Student: How does this 86-residue minibinder sit on its target, an acyl carrier protein from Mollicutes?

Target: MDYTDQIIKELKKQGVKGNLTSNTNLKEVGLDSLDLMDMVVKLEDKFNIMVPDEELENIKTIGDLDKLIIKLKG

Starting design: NNNPSPEQLRRMFEKKAEAAQLQAIDIAERYETGVNAPTLAEVQELIDLVEKAHVQAIARGAAPEVIAKVEETLEVLYAVRERMGQ

This is the structural model for those sequences.
Amino acid sequence: MDYTDQIIKELKKQGVKGNLTSNTNLKEVGLDSLDLMDMVVKLEDKFNIMVPDEELENIKTIGDLDKLIIKLKG
Amino acid sequence: NNNPSPEQLRRMFEKKAEAAQLQAIDIAERYETGVNAPTLAEVQELIDLVEKAHVQAIARGAAPEVIAKVEETLEVLYAVRERMGQ
């Protein structure tokens, strides 16, 4: 399963621009470490998952979000 | 962008407070041990982000315990900055 396109859609809804890929670094496109929490909550609701607090520091790229969603969905 | 529901907003501030706390603990530990010591720029950048979150949490009526955690996080960061000479 691959959630990358859905993650990119959500980022674009928040105003992130450019050619986004799984390797895109979230900080480089203007999403600071605390703004990321807003995205995490929206993704939790969209995918019906709960992201543990200890996973938050490991999220650097769009691909990291995809892998995390895959892991939590089972 | 859709406006968050009251429940989403509550969870957003909870996660922001937790993320800020974890980052401040990391900075404080690196400062205290000298291993991968933080720069003043790094410390100030996090202060700016957490101050923004603090203002938003108060304005949007986040839970008192969330606001307290953000304030405690800022106190840690201010102490590190002061000890570094800022």
């Amino acid at each position: 399963m691959d959630y990358t396109d859905q993650i990119i859609k959500e980022l674009k809804k928040q105003g992130v621009k450019g050619n986004l890929t799984s390797n895109t670094n979230l900080k480089e496109v203007g999403l600071d470490s605390l703004d990321l929490m807003d995205m995490v909550v929206k993704l939790e609701d969209k995918f019906n998952i709960m992201v543990p607090d200890e996973e938050l520091e490991n999220i650097k790229t769009i691909g990291d979000l995809d892998k995390l969603i895959i892991k939590l969905k089972g | 962008n859709n406006n968050p529901s009251p429940e989403q907003l509550r969870r957003m501030f909870e996660k922001k407070a937790e993320a800020a706390q974890l980052q401040a603990i990391d900075i404080a530990e690196r400062y205290e041990t000298g291993v991968n010591a933080p720069t003043l720029a790094e410390v100030q950048e996090l202060i700016d982000l957490v101050e923004k979150a603090h203002v938003q949490a108060i304005a949007r009526g986040a839970a008192p315990e969330v606001i307290a955690k953000v304030e405690e996080t800022l106190e840690v960061l201010y102490a590190v900055r002061e000890r570094m000479g800022q």

Tutor: Every structure and binding outcome here is a computational prediction, not a measurement. The binder's first helix lies along the target's hydrophobic Leu34, Met37, Val40 and Val41. Acidic target residues border this patch: Asp38, Glu44, Asp45 and Asp53. The binder's second helix reaches target Asp32 and Leu34, and its N-terminus meets target Lys13.

Student: The first trial makes the mutations R11L and E18Y. What do they replace, and what follows?

Tutor: Binder Arg11 touches target Val41 and forms salt bridges with Glu44 and Asp45, while binder Glu18 sits against the like-charged target Asp53. The pair is predicted to weaken binding greatly. Leucine still touches Val41 and tyrosine meets Asp53, but both salt bridges vanish, probably the main cost.

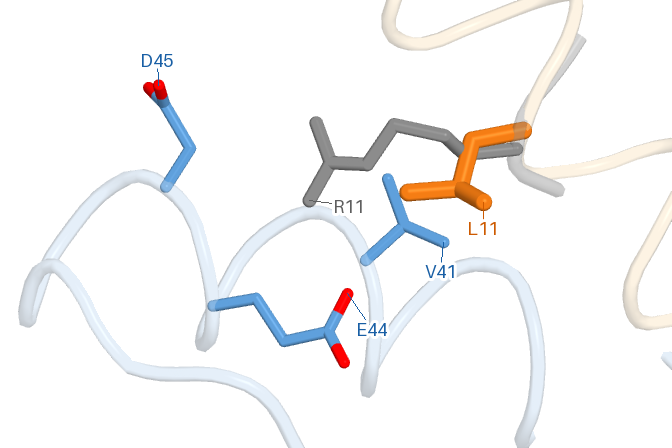
R11L beside target Val41, Glu44 and Asp45, with the old side chain gray, the new one orange and target residues blue. Each close-up shows one of several predicted models, with close polar atoms joined by dashes; the text follows the consensus of the predictions, so the two can differ.

Student: What about Q8M with K16L?

Tutor: Binder Gln8 touches target Val41 and hydrogen-bonds to Asp45; binder Lys16 lies against target Leu34 and Met37 and pairs with Asp38. This trial is expected to hurt badly. Neither new side chain can be placed reliably, so blaming the loss of polar bonds is only an inference.

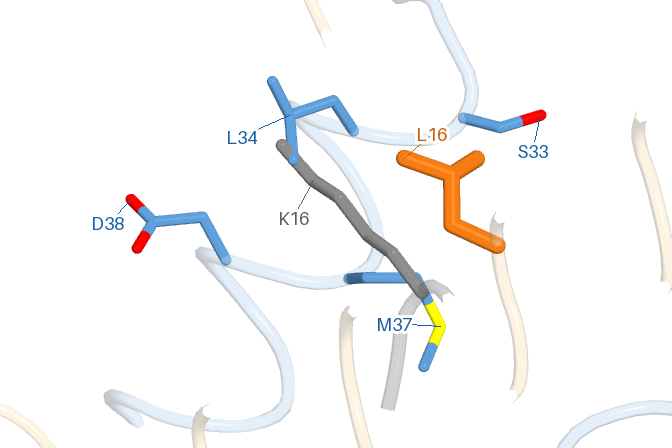
K16L with target Leu34, Met37 and Asp38.

Student: And S5T, M12I, F13L and Q23L together?

Tutor: Binder Met12 rests on target Asp38, Val41 and Lys42, and binder Gln23 hydrogen-bonds to target Ser33. The binder's Ser5 and Phe13 make no lasting contact. The set is predicted to destabilize the complex. Ile12 misses Lys42 and Leu23 only grazes the target, though binder Asn2 gains a hydrogen bond to target Lys13's backbone. Isoleucine's shorter reach may matter, but it is not isolated.

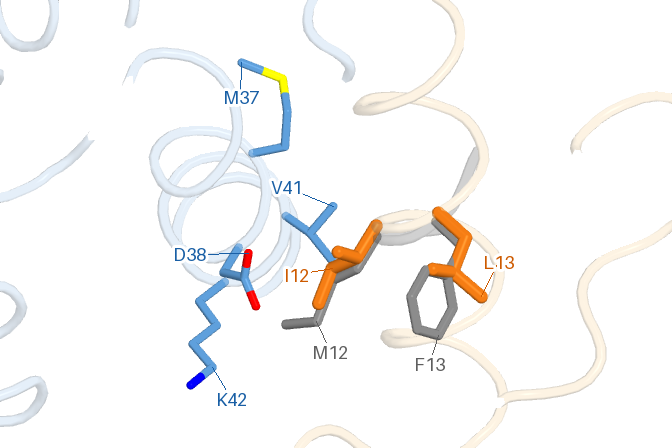
M12I and F13L with target Asp38, Val41 and Lys42.

Student: E18N changes only the glutamate facing target Asp53. What happens?

Tutor: It is predicted to strengthen binding, and this design becomes the current lead. Asn18 stays against Asp53 and hydrogen-bonds to it. A neutral amide probably suits this spot because it removes charge repulsion and offers the carboxylate a donor.

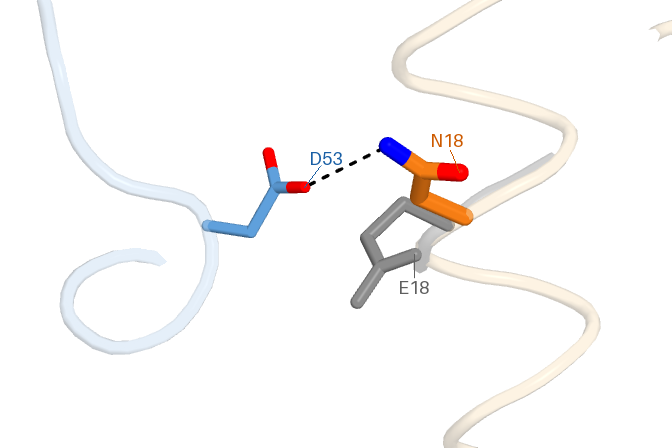
E18N next to target Asp53.

Student: In the binder's second helix, Glu45 grazes target Lys27 and binder Leu49 touches target Asp32. How do E45R and L49V fare?

Tutor: Predicted binding is essentially unchanged, so neither is kept. Arg45 finds no steady partner, Val49 touches target Asp32 and Leu34, and binder Lys52 gains salt bridges to target Asp32 and Asp35. The added contacts bring no evident benefit.

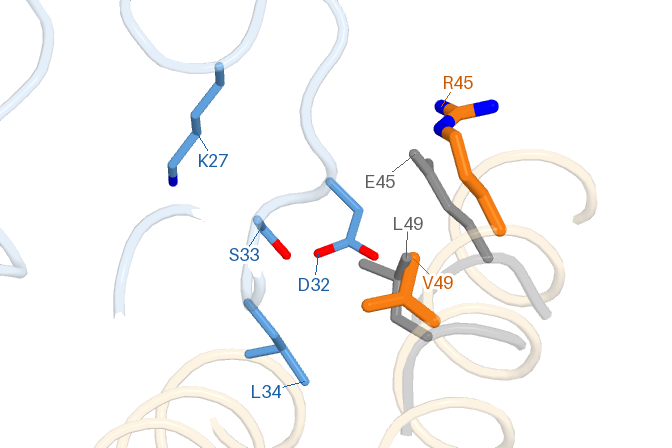
L49V and E45R with target Lys27, Asp32 and Leu34.

Student: What does R11K do, where the arginine touches target Val41 and bridges Glu44 and Asp45?

Tutor: It is expected to hurt. Lysine keeps Val41 and Asp45 but loses Glu44. Positive charge alone seems insufficient: arginine's longer side chain, ending in a broad guanidinium group, can span both acids.

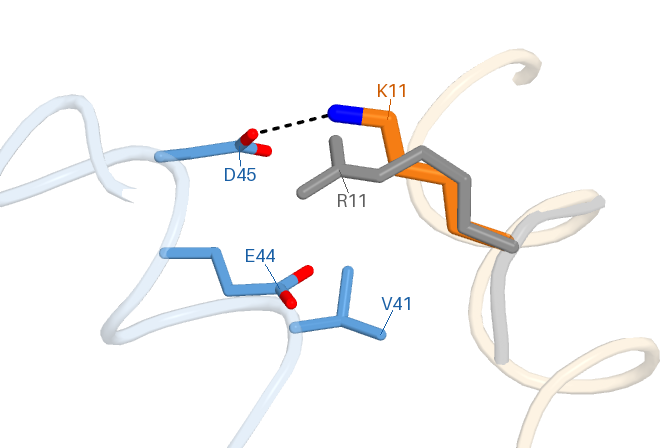
R11K near target Val41, Glu44 and Asp45.

Student: Next, N2V with K15T?

Tutor: Binder Asn2 hydrogen-bonds with target Lys13 and Lys42. Binder Lys15 lies across target Met37, Val40 and Val41, forms salt bridges with Glu44 and Asp53, and hydrogen-bonds to Val51's backbone. The mutations are predicted to destabilize the complex severely. Val2 has no steady contact, and Thr15 touches target Met37, Val41 and Leu56 without those polar bonds. Binder Arg11 picks up Val51's backbone but loses Asp45. Dismantling the lysine's network is a likely cause.

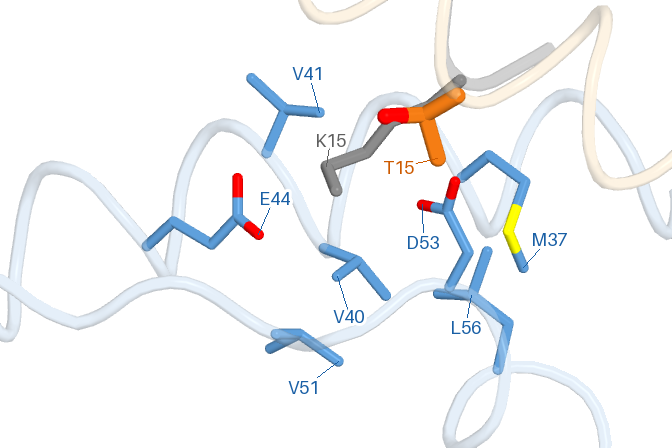
K15T among target Met37, Glu44, Val51, Asp53 and Leu56.

Student: How about M12E, at the methionine resting on target Asp38, Val41 and Lys42?

Tutor: That alone is predicted to weaken binding sharply. Glu12 gains a salt bridge with Lys42 but brings negative charge close to Asp38. Repulsion and the cost of partly burying a carboxylate against Val41 probably outweigh the new bridge.

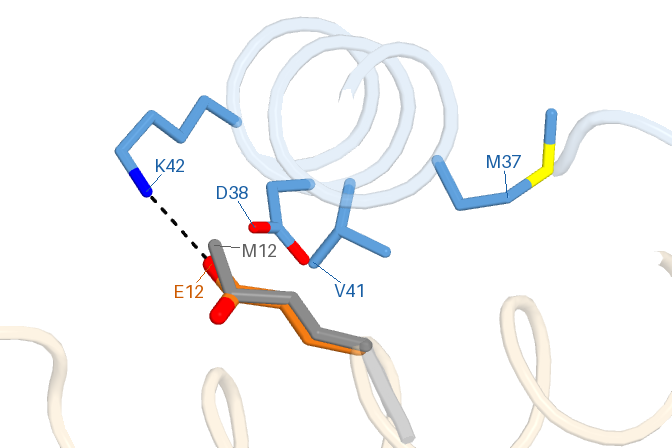
M12E with target Asp38, Val41 and Lys42.

Student: Suppose R11K comes with A19G. Arg11 bridges target Glu44 and Asp45, and binder Ala19 touches target Met37.

Tutor: Together they are expected to hurt greatly. Lys11 again misses Glu44, and Gly19 loses Met37. Since R11K alone costs less on the same design, glycine seems to add harm, perhaps by removing packing and loosening the helix.

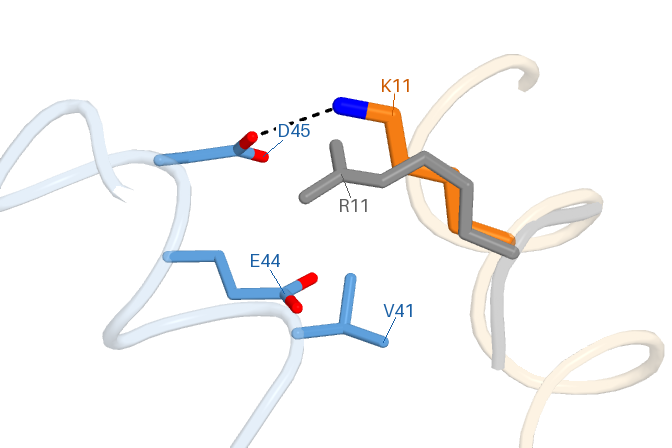
R11K facing target Val41, Glu44 and Asp45.

Student: What of L49M and A53W? Binder Leu49 contacts target Asp32, and binder Ala53 just brushes target Leu34.

Tutor: The prediction is a strongly destabilized complex. Both new side chains contact Leu34, and Met49 retains Asp32, so the contacts don't explain it. Tryptophan might be too bulky there.

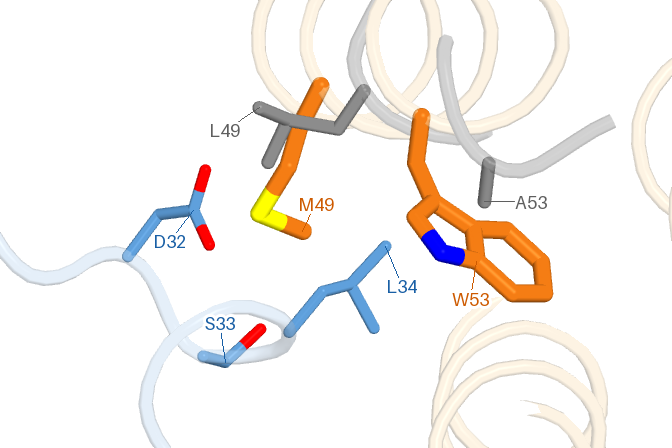
L49M and A53W beside target Asp32, Ser33 and Leu34.

Student: And Q8R with K16R? Gln8 meets target Val41 and Asp45, while binder Lys16 meets target Leu34, Met37 and Asp38.

Tutor: They are predicted to weaken binding greatly. Arg8 touches target Val41 and Lys42 and forms a salt bridge with Asp45; Arg16 keeps Leu34 and the Asp38 bridge but loses Met37. That loss, or positive charge near Lys42, may contribute, though neither clearly accounts for so large an effect.

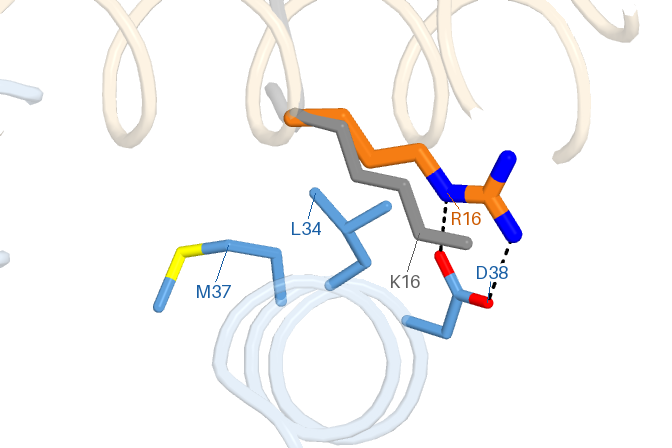
K16R with target Leu34, Met37 and Asp38.

Student: D26R and A28V change two binder residues with no steady target contact. What is the outcome?

Tutor: The pair is predicted to stabilize the complex and joins E18N in the current lead. Arg26 forms a salt bridge with target Glu57, which binder Leu22 now touches too, although binder Glu7 comes near the like-charged target Asp45. Val28 stays out of contact. Reversing the charge near Glu57 is the plausible benefit, but neither mutation is tested alone.

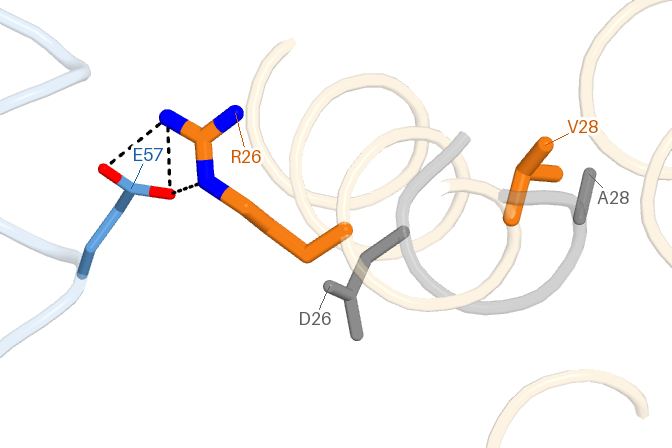
D26R and A28V with target Glu57.

Student: Now Q8E and M12L. Gln8 hydrogen-bonds to target Asp45, and binder Met12 covers target Asp38, Val41 and Lys42.

Tutor: This combination is expected to hurt severely. Glu8 pairs with Lys42 but sits near Asp45, and Leu12 exchanges Lys42 for target Met37. Binder Arg11 and Lys16 also lose their contacts with target Val41 and Leu34, respectively. Charge repulsion and disturbed packing could both contribute.

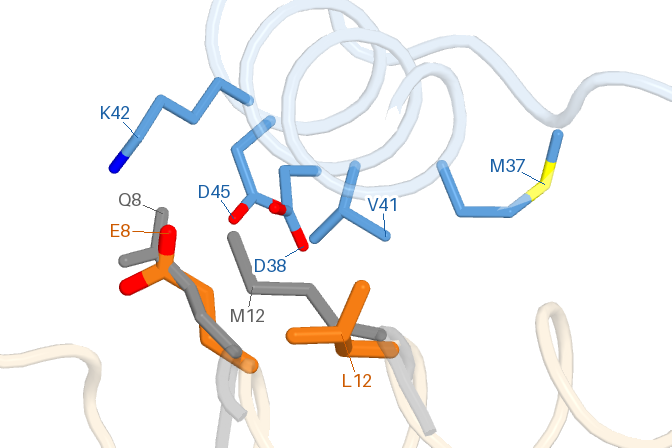
M12L and Q8E near target Met37, Lys42 and Asp45.

Student: What if Q8E, again opposite target Asp45, comes with E45W? In the current lead, binder Glu45 has a salt bridge to target Lys27.

Tutor: Binding is predicted to weaken drastically. The new side chains' placement is too uncertain to read contacts from. Chemically, Glu8 could repel Asp45, and tryptophan cannot replace a salt bridge.

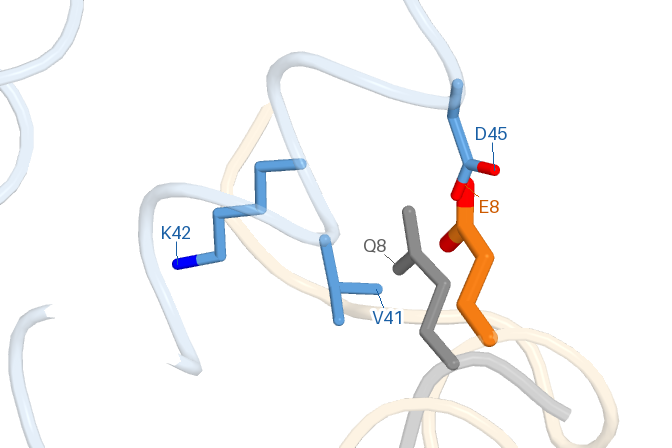
Q8E with target Val41, Lys42 and Asp45.

Student: How do K15L and Q23M compare? Lys15 bonds to target Glu44, Asp53 and Val51's backbone, and binder Gln23 to target Ser33.

Tutor: They are predicted to destabilize the complex. Leu15 rests on target Met37, Val40 and Leu56, and Met23 on target Ser33 and Leu34, with none of those polar bonds. Binder Arg11 again trades Asp45 for Val51 on the target. Hydrophobic contact apparently fails to compensate.

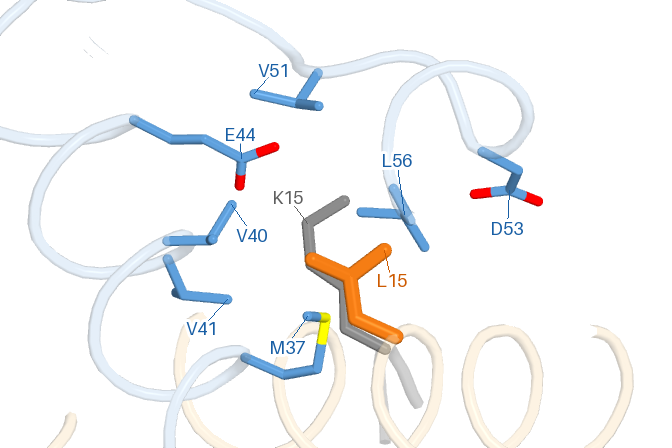
K15L among target Met37, Val40, Glu44, Asp53 and Leu56.

Student: What about F13N, A19F, Q23L and A57L?

Tutor: Binder Ala19 touches only target Met37, and binder Gln23 hydrogen-bonds to target Ser33; the binder's Phe13 and Ala57 lack steady contacts. The set is expected to help, and all four enter the current lead. Phe19 spreads across target Ser33, Leu34, Met37, Asp53, Leu56 and Glu57. Leu23 only skims the target, while Asn13 and Leu57 stay clear. Binder Leu22 gains target Asp53 and Glu54, though binder Asn18 loses its hydrogen bond and binder Gln8 and Lys16 lose some packing. The aromatic ring probably fills space that alanine leaves empty, but the credit belongs to the whole set.

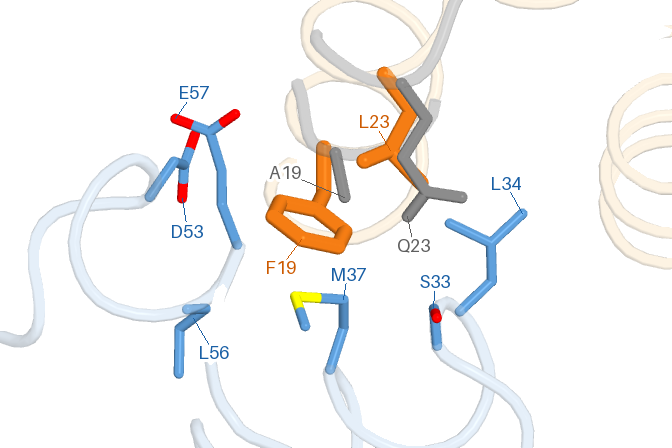
A19F and Q23L with target Ser33, Leu34, Met37, Asp53, Leu56 and Glu57.

Student: Then R11K with L22I? Arg11 still bridges target Glu44 and Asp45, and binder Leu22 lies against target Asp53, Glu54 and Glu57.

Tutor: These are predicted to weaken binding. Lys11 loses Glu44, and Ile22 loses Glu54. R11K is unfavorable by itself in an earlier design, so isoleucine's share is unclear.

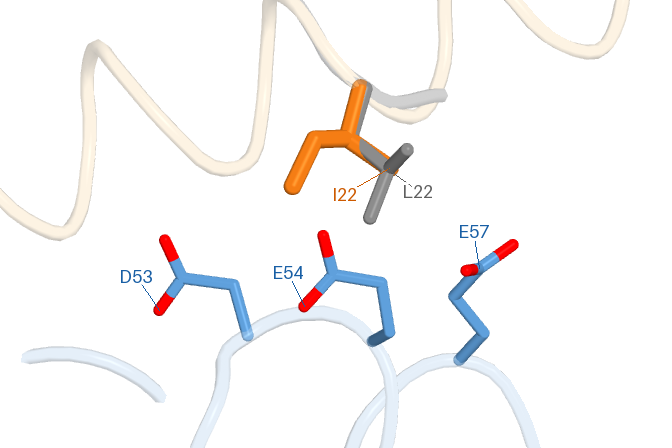
L22I beside target Asp53, Glu54 and Glu57.

Student: And K15L with A20K? Lys15 has its bonds to target Glu44, Val51 and Asp53, and binder Ala20 touches target Leu34.

Tutor: They are expected to hurt greatly, and no reliable arrangement emerges for either side chain. Leucine cannot make lysine's polar bonds, and a long, charged residue may fit poorly against Leu34, but that explanation is tentative.

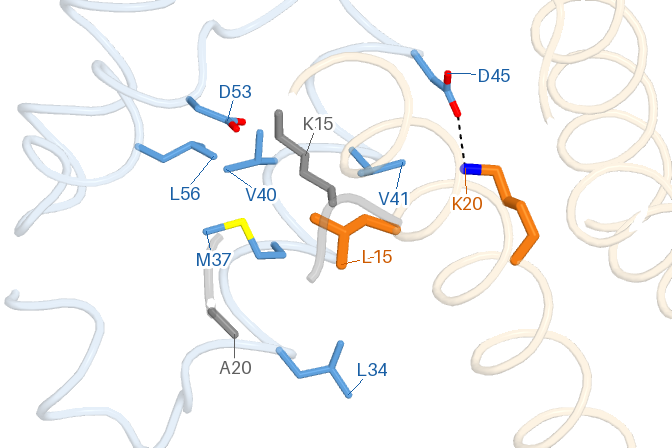
K15L and A20K with target Leu34, Met37, Val40 and Asp53.

Student: What happens with K15R and K16N? Lys15 crosses target Val41 and holds that same network, while binder Lys16 touches target Leu34 and pairs with Asp38.

Tutor: The mutations are predicted to destabilize the complex. Arg15 preserves the polar bonds but exchanges Val41 for target Leu56. Asn16 offers Asp38 a hydrogen bond in place of a salt bridge, and binder Phe19 loses target Leu34 and Asp53. The missing charge or the shifted packing may be responsible.

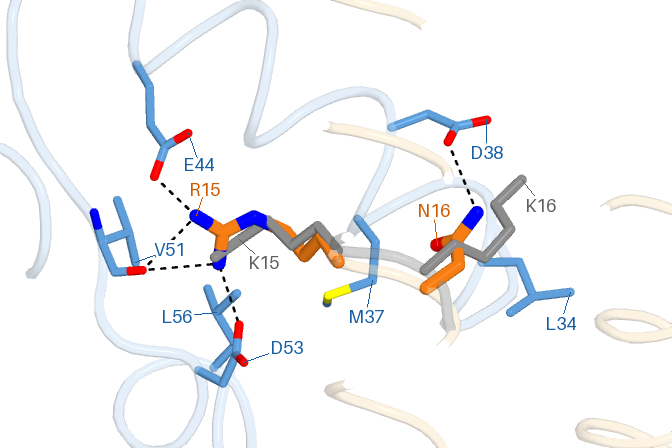
K15R and K16N near target Leu34, Asp38, Glu44 and Asp53.

Student: Which design is best overall?

Tutor: The one carrying F13N, E18N, A19F, Q23L, D26R, A28V and A57L. Together these are predicted to strengthen binding greatly over the start, and the interface is modelled with confidence.

Final design: NNNPSPEQLRRMNEKKANFAQLLAIRIVERYETGVNAPTLAEVQELIDLVEKAHVQLIARGAAPEVIAKVEETLEVLYAVRERMGQ

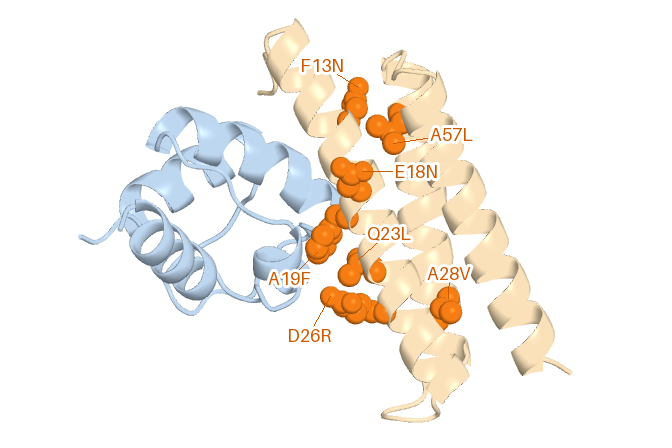
The final complex, with the target pale blue, the binder pale orange and side chains that differ from the start as orange spheres.

Student: So what does this target want from a binder?

Tutor: The predictions favor a helix that covers the hydrophobic patch and reaches the surrounding acids with positive side chains. Binder Arg11 spans target Glu44 and Asp45, binder Lys15 links target Glu44, Asp53 and Val51's backbone, and binder Lys16 pairs with target Asp38. For packing, they favor the binder's flexible Met12, small Ala20 and Leu22. Aromatic Phe19 over target Met37 and positive Arg26 facing target Glu57 are also favored, though each arrives with other mutations. Neutral amides suit binder positions 8 and 18.

The predictions argue against acids at binder positions 8, 12 and 18, lysine at 11, glycine at 19, and trading the salt bridges at 11, 15 or 16 for hydrophobic contact alone.